Target, an HTH arsR-type domain-containing protein from Actinomycetes: MTMDDGIVLTEAARALLKALASDTRQQILMLFAGGTELTVGQVAERLELAQSAASTHLATLREGGVLTSRREWKTVYYRADRQRIGRALGDLQACLHACCPPADCSSDTCA

Starting design, a 70-residue minibinder: PEEEEIEEELEAFELVIAGKDDSPRVRRLAKRFLRKMLRAMAILFYVLGGEPRERLEDIHAALARLHRAQ

Structure prediction before any mutation:
Amino acid sequence: MTMDDGIVLTEAARALLKALASDTRQQILMLFAGGTELTVGQVAERLELAQSAASTHLATLREGGVLTSRREWKTVYYRADRQRIGRALGDLQACLHACCPPADCSSDTCA
Amino acid sequence: PEEEEIEEELEAFELVIAGKDDSPRVRRLAKRFLRKMLRAMAILFYVLGGEPRERLEDIHAALARLHRAQ
Repeated sequence: MTMDDGIVLTEAARALLKALASDTRQQILMLFAGGTELTVGQVAERLELAQSAASTHLATLREGGVLTSRREWKTVYYRADRQRIGRALGDLQACLHACCPPADCSSDTCA
Repeated sequence: PEEEEIEEELEAFELVIAGKDDSPRVRRLAKRFLRKMLRAMAILFYVLGGEPRERLEDIHAALARLHRAQ
């Protein structure tokens, strides 16, 4: 059984967790709920970040697979990468269920 | 730095889950990883339009199980 001795997370899920290791990047990602698209400047304004810091964080989130971007003229718009987020969330849920089966670990039943 | 920290915590989590190391230090690192993983899951679920309350229940269950494993 690979679960007993093996890797519990995919490389995609690991990359996503590393991208979210920063409190600031967590705050940034939450801005993208509901399909919102934002530019670097809009993120910087919303969280009161220097534009260079927001740019670096957004690039890190894109590299980690949580955001994607598109260019329209001279402007880059970021948005949540729902497909990759969905896959990573599924991987994380599988990891959690492997270590804490629902029958044993539901807060309603484990309390 | 933060990325390196989370990799160390993940390795500790895997050791605890496999029953290979239950020292206080390794359990502490594993708990840190579990909290980070559960917070990331809550954020991801929120971004996809999910109900935050559902993810809190998963967080509480996972923490309770890790606590009982002490």

The site is mostly helical. The target offers a hydrophobic surface that includes L17, L20, L29, M30, I85, L89, L92 and L96, along with the basic residues R14, K18, R25 and R82. In the starting design, helix 2 covers much of the hydrophobic surface, helix 1 brings glutamates to target R14, K18 and R25, and helix 3 reaches the target's cysteine-rich tail. All structures and binding effects described here are computed, and it would take experiments to confirm them.

Each mutant is made from the best design so far, called the reference, and compared with it. Swaps always refer to binder residues.

## Mutant 1: positions 2, 13, 17 and 47

With E2D, F13W, I17P and V47E, predicted binding is far weaker, and the starting design remains the reference. The mutant cannot be placed reliably on the target. Two swaps are plausible causes: proline tends to break a helix, and E47 puts a charge where valine lay against target L29.

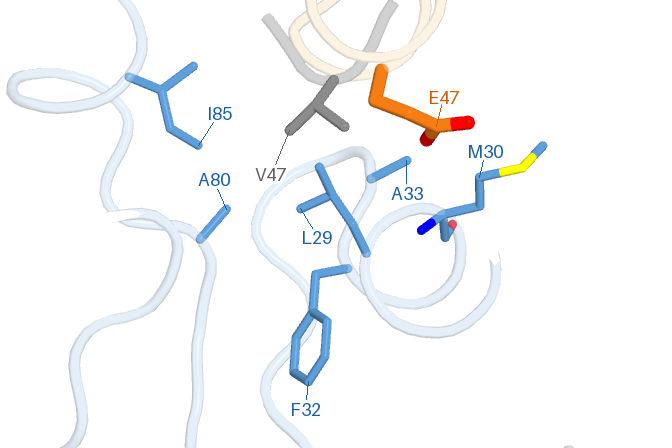
V47E among target L29, M30, F32 and I85, with the old side chain gray, the new one orange and target residues blue. These views use one predicted model apiece and draw its polar contacts as dashes; a bond that most other predictions lack is treated as absent in the text.

## Mutant 2: positions 1, 43, 45 and 52

The mutant carrying P1S, I43V, F45M and P52R is expected to be a stronger binder and becomes the reference. The smaller V43 keeps target Q26 and L29 but gives up M30, while M45 meets target L89 as phenylalanine did. Loop positions 1 and 52 make no lasting contact before or after. These contacts do not explain the gain.

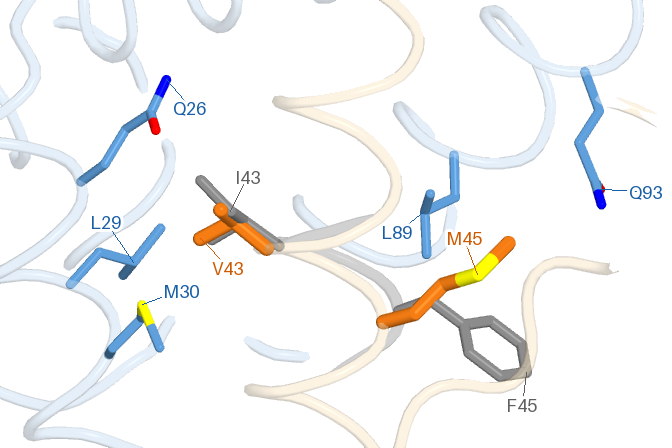
I43V and F45M with target Q26, L29, M30, L89 and Q93.

## Mutant 3: positions 33, 37 and 65

Combining F33V, M37L and R65L is computed to be unfavorable, so none is kept. F33 rested on target L9 and L17, whereas valine only grazes L17. L37 holds target L92 but trades L96 for C95, and position 65 moves from target C100 and P101 to C105. Binder L44 also loses target L20. Thinner hydrophobic packing along helix 2 is a likely cost.

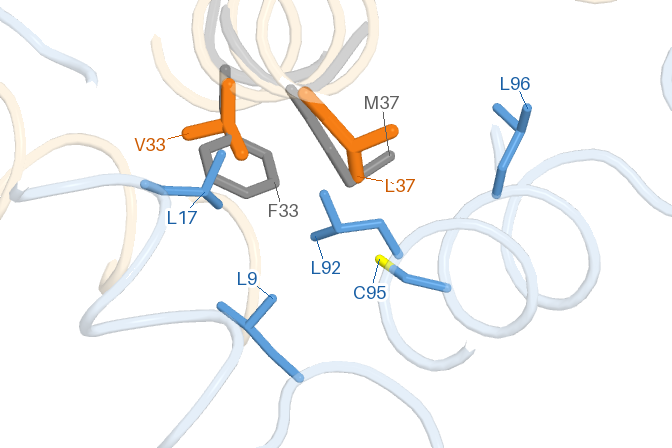
M37L and F33V near target L9, L17, L92, C95 and L96.

## Mutant 4: positions 7, 10, 14 and 62

E7L, L10D, E14Y and A62L together are predicted to be harmful, and the reference stands. The salt bridges from E7 to target K18 and from E14 to target R14 disappear. D10 forms its own bridge to R14 at the expense of leucine's packing, while Y14 lies against target V8, L9 and R14 and adds hydrogen bonds. L62 hardly reaches the target. The new contacts apparently do not repay the losses.

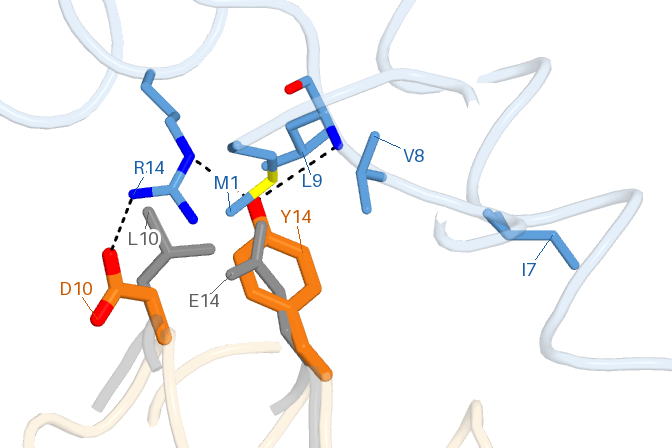
E14Y and L10D beside target I7, V8, L9 and R14.

## Mutant 5: positions 37, 40, 62 and 66

After M37Y, A40L, A62I and L66E, the design is expected to be a much weaker binder and is set aside. Y37 keeps target L92 and L96 and adds a hydrogen bond to the L92 backbone, and L40 engages target L17 and L20 more fully than alanine. I62 is out of contact, while E66 meets target C110. However, binder F33 loses target L9 and binder L44 loses target L20, suggesting that the added bulk displaces neighbors.

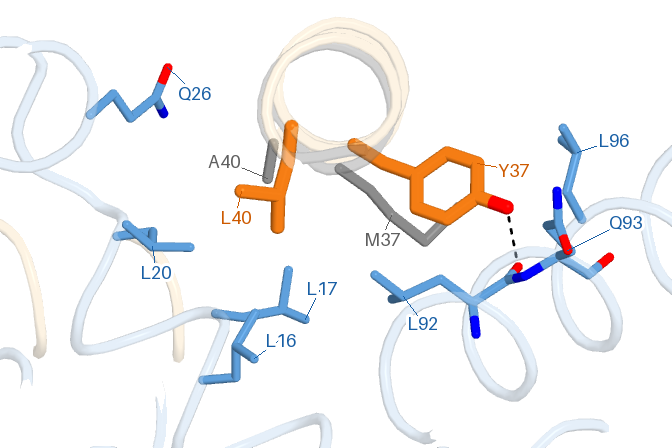
M37Y and A40L among target L17, L20, L92 and L96.

## Mutant 6: positions 33, 55, 58 and 65

F33Y, R55T, D58M and R65L leave predicted binding about the same and are not adopted. The binder shifts on the target. Y33 loses target L9 but stays on L17 and hydrogen-bonds to its backbone. M58 gains packing against target L89, L92 and Q93, L65 lies by target C99 and C100, and position 55 stays out of contact. Gains and losses may cancel.

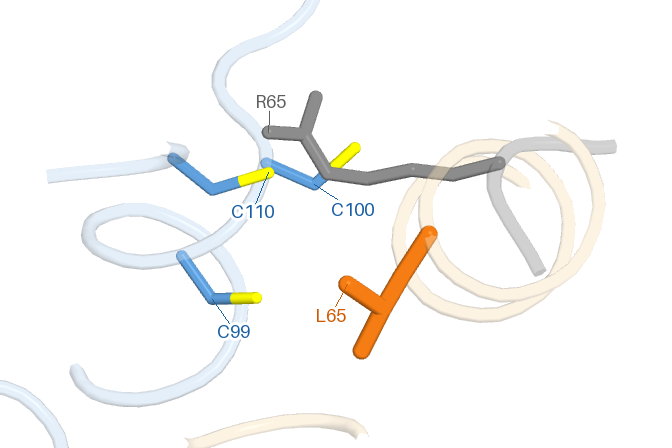
R65L near target C99, C100 and C110, with the old binder overlaid on the new pose.

## Mutant 7: positions 7, 37 and 42

For E7A, M37L and A42L, predicted binding is weaker, so the reference is unchanged. L37 meets target L92 and L96 as methionine did, and position 42 remains off the interface. Alanine removes both the salt bridge and the packing between E7 and target K18. That is a plausible cause, though binder F33 also loses target L9.

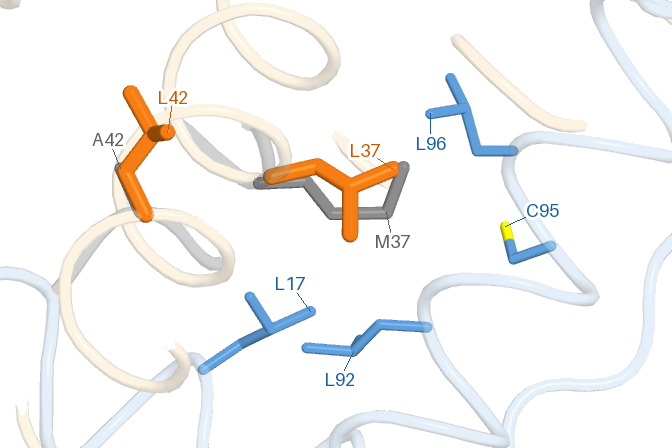
M37L and A42L with target L17, L92, C95 and L96.

## Mutant 8: positions 17, 47 and 61

The set I17R, V47W and A61M is computed to be unfavorable and is dropped. R17 retains isoleucine's partners, and M61 has none. W47 spreads beyond target L29 to M30, F32, A80 and I85, but the binder moves. Binder L44 loses target I85, Y46 loses target A33, and L48 loses its backbone hydrogen bond to target R82. Tryptophan seems to gain its contacts at its neighbors' expense.

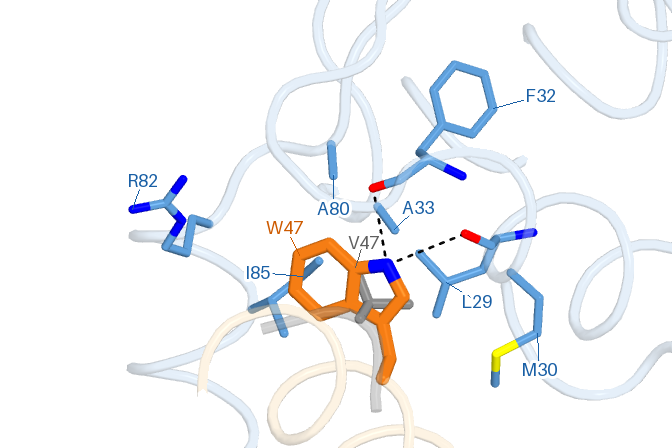
V47W among target L29, M30, F32, A80, R82 and I85.

## Mutant 9: positions 3, 6 and 44

E3H, I6L and L44K are jointly predicted to be very harmful and are discarded. No dependable bound arrangement emerges. In the reference, L44 sits among target L16, L20, I85 and L89, where burying a lysine should be costly. Removing the glutamate that pairs with target R25 may add to the penalty.

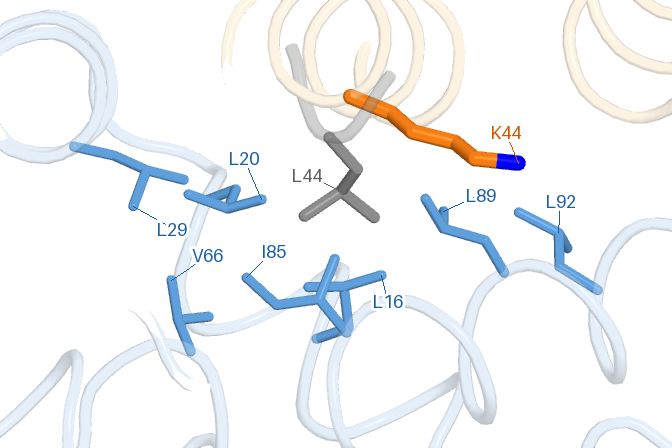
L44K amid target L16, L20, L29, I85 and L89.

## Mutant 10: positions 14, 18 and 65

The swaps E14D, A18E and R65Y are predicted to be harmless but bring no gain, so the reference stays. D14 preserves the salt bridge to target R14, and E18 just brushes target V8. Y65 gives up target C100 and P101, suggesting that those contacts contribute little.

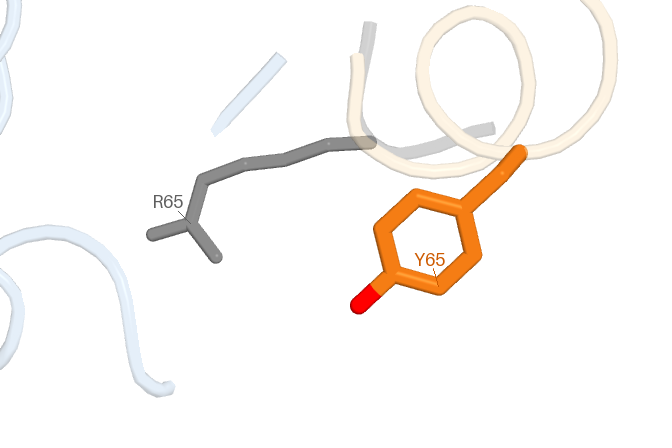
R65Y with the old binder overlaid on the new pose and no target residue near enough to draw.

## Mutant 11: positions 2, 10, 48 and 62

With E2M, L10F, L48M and A62M, the mutant is expected to be a weaker binder and is not kept. M48 reproduces leucine's contacts, M62 settles on target L96, and M2 keeps target A21 but loses S22. F10 leaves target R14 for I7 while holding L9. Binder E3 and E14 lose their salt bridges to target R25 and R14, although E7 picks up R14. This disturbed charge pairing on helix 1 may explain the decline.

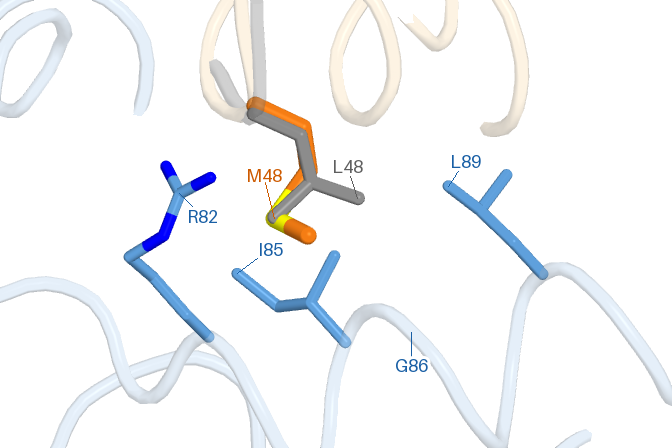
L48M beside target R82, I85, G86 and L89.

## Mutant 12: positions 40, 46 and 58

A40M, Y46F and D58H are computed to be roughly neutral, leaving the reference in place. F46 keeps target M30 and A33, so the tyrosine hydroxyl looks dispensable. M40 engages target L17 and L20, and H58 reaches target L96, P102 and the C100 backbone. Possibly offsetting this, binder F33 loses target L9 and V43 loses target Q26.

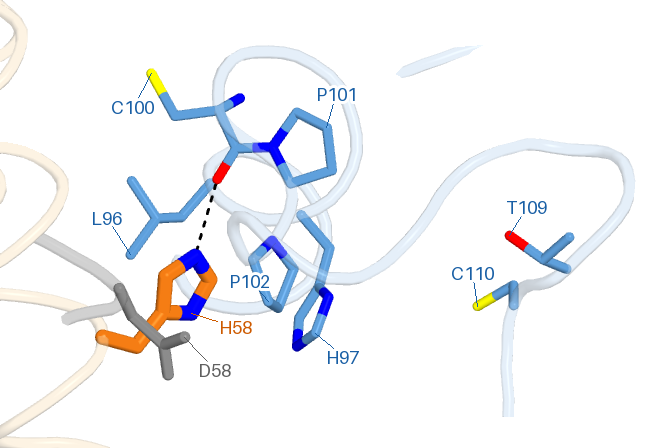
D58H near target L96, H97, C100 and P102.

## Mutant 13: positions 10, 48 and 57

L10H, L48M and E57R make predicted binding far stronger, and this mutant becomes the reference. H10 lies against target R14 and K18 instead of L9 and R14. M48 keeps leucine's contacts with target R82 and I85, and R57, like the glutamate before it, has no stable partner on the target.

The binder as a whole repositions. Its F13 leaves target C95 and C99 for L17, E2 hydrogen-bonds to target S22, and E14 gains packing with target L9. The benefit may come from this new seating, but it cannot be assigned to one swap.

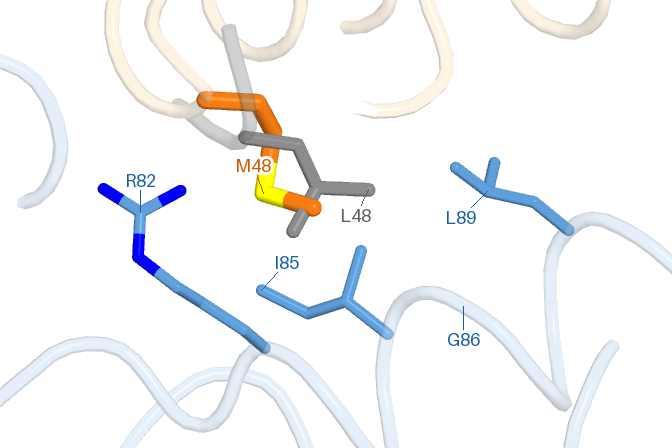
L48M with target R82, I85, G86 and L89.

## Mutant 14: positions 13, 39, 56 and 66

Introducing F13W, R39Y, L56A and L66F is computed to be strongly unfavorable, and the reference holds. W13 leaves target L9 and L17 for C95, and Y39 cannot maintain arginine's salt bridge to target D23. On helix 3, A56 loses target L89 and F66 loses target C100. All three helices give up contacts, so the damage may be shared.

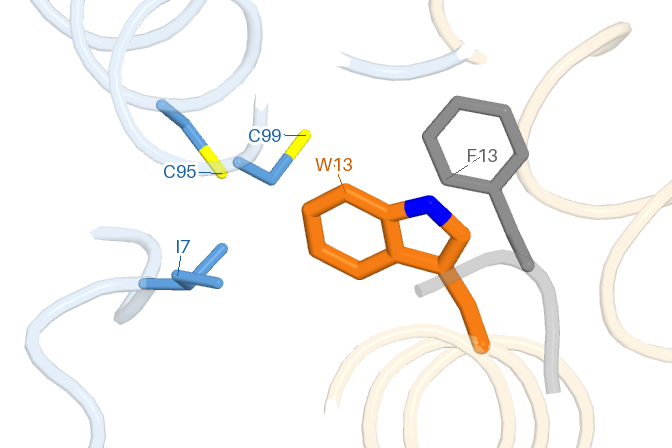
F13W near target I7, C95 and C99, with the old binder overlaid on the new pose.

## Mutant 15: positions 14, 46, 48 and 63

E14W, Y46I, M48W and L63Y yield what is expected to be a far weaker binder, which is not carried forward. W14 forfeits the salt bridge to target R14, and I46 loses target A33. W48 still lies on target R82 and I85 but lacks the backbone hydrogen bond, while Y63 leaves target L96. The binder shifts, perhaps to accommodate the new aromatic rings.

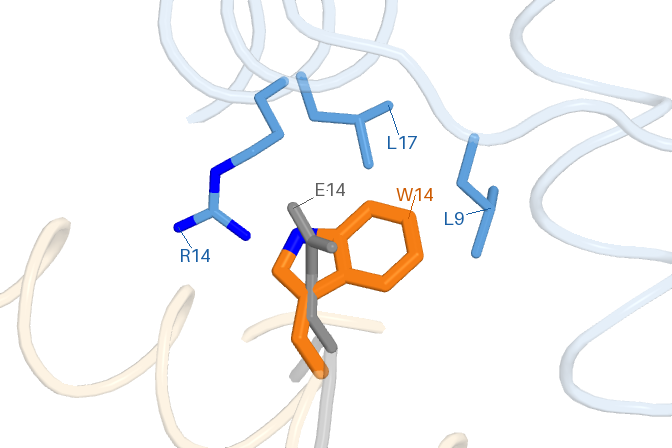
E14W beside target L9, R14 and L17.

## Mutant 16: positions 1, 6 and 48

With S1N, I6A and M48L, predicted binding is essentially unchanged, as is the reference. N1 stays off the target, A6 only skims target A21, and L48 matches methionine's contacts, so either residue appears to suit position 48. Binder E7 loses its salt bridge to target K18, suggesting that this pair is not essential here.

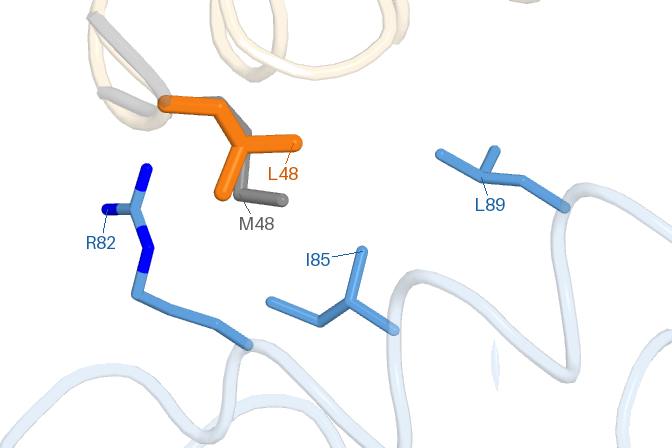
M48L next to target R82, I85 and L89.

## Mutant 17: positions 1, 10, 43 and 48

S1P, H10L, V43I and M48L, all returns to starting residues, are predicted to be harmless but do not displace the reference. L10 meets target R14 and K18 as histidine did, I43 adds target Q26, and L48 retains only its packing with target R82.

This mutant differs from the start only by F45M, P52R and E57R, which suggests that these three together can sustain the predicted gain. None is tested alone.

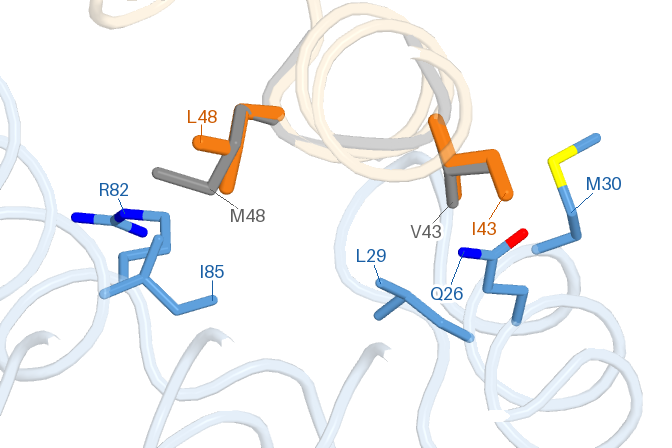
V43I and M48L with target Q26, L29, M30, R82 and I85.

## Mutant 18: positions 3, 6 and 58

The combination of E3W, I6K and D58H is predicted to be highly harmful and is rejected. W3 exchanges the salt bridge to target R25 for contacts with A21, D23 and Q26, and K6 leaves target A21. H58 rests on target L96 but loses aspartate's hydrogen bonds to Q93 and H97. The binder moves, and its E2 takes over target R25. D58H was tolerated in mutant 12, but aspartate had no bonds to the target to lose there, so its value may depend on the pose.

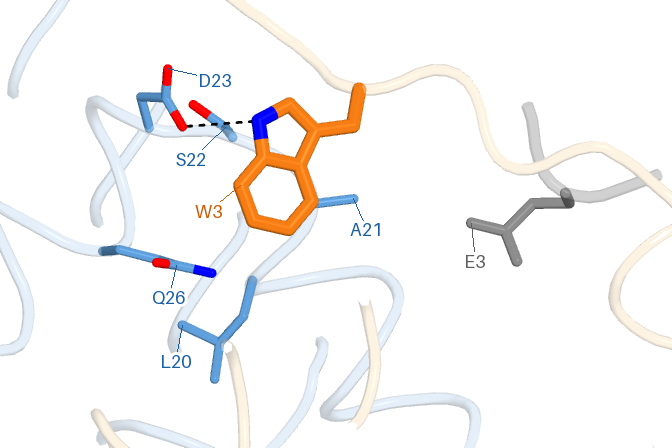
E3W near target A21, S22, D23 and Q26, with the old binder overlaid on the new pose.

## Mutant 19: positions 7, 33, 40 and 66

For E7Q, F33W, A40Q and L66Y, predicted binding is much weaker, and the reference is retained. The modelled complex is too uncertain to give new contacts. Q40 puts a polar group where alanine met target L20, W33 may crowd target L17 and A21, and Q7 lacks the charge that paired with target K18. Any of these could contribute.

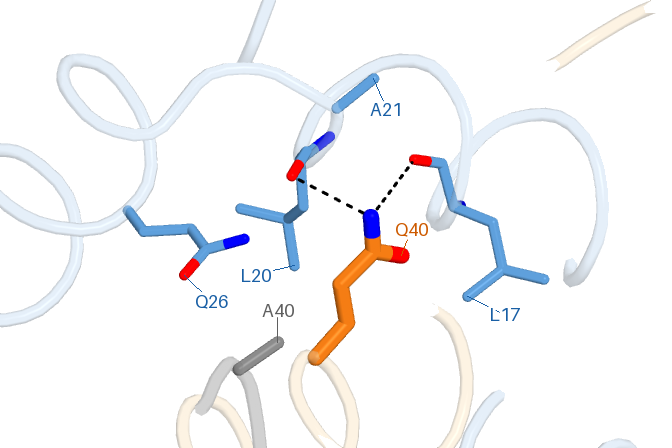
A40Q among target L17, L20, A21 and Q26.

## What the predictions favor

The best design overall is mutant 13: SEEEEIEEEHEAFELVIAGKDDSPRVRRLAKRFLRKMLRAMAVLMYVMGGERRERLRDIHAALARLHRAQ

It carries P1S, L10H, I43V, F45M, L48M, P52R and E57R. It is expected to be a far stronger binder than the start, and its interface is modelled with confidence.

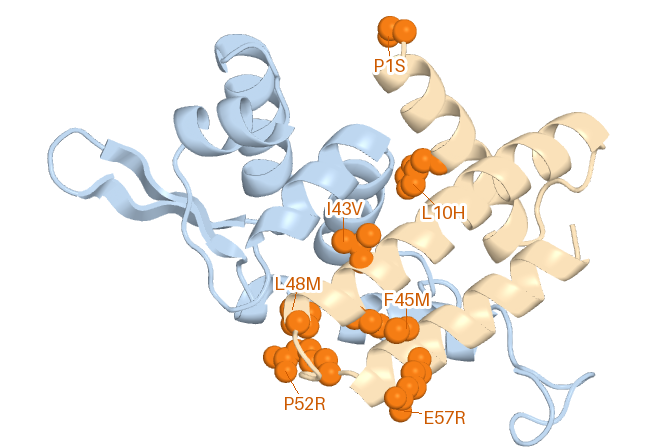
The final complex, with the target pale blue, the binder pale orange and side chains that differ from the start as orange spheres.

The predictions favor a hydrophobic face of mostly moderate side chains on helix 2. Binder F33 and M37 cover target L17 and A21, while A40, V43, L44 and V47 span target L20, L29, M30 and I85. Leucine or methionine at 48 suits target R82, valine or isoleucine serves at 43, and tyrosine or phenylalanine at 46 covers target M30 and A33.

Around this core, they favor complementary charges: acids at binder 3, 7, 14 and 51 facing target R25, K18, R14 and R82, and arginine at 39 facing target D23. Helix 3 extends the interface, with aliphatic L56, I59 and L63 over target L89, L92 and L96, and polar R55 and D58 supplying hydrogen bonds around target Q93 and H97. Binder M45, R52 and R57 are worth keeping as a set, although direct contacts say little about why.

Because every mutant combines swaps, the cautions are inferences. The predictions argue against charge at 44 or 47, proline within helix 1, a small residue at 33, and stripping acids from helix 1. They also discourage tryptophan at the interface positions tried, where any new contacts tend to come at the cost of existing packing and polar bonds.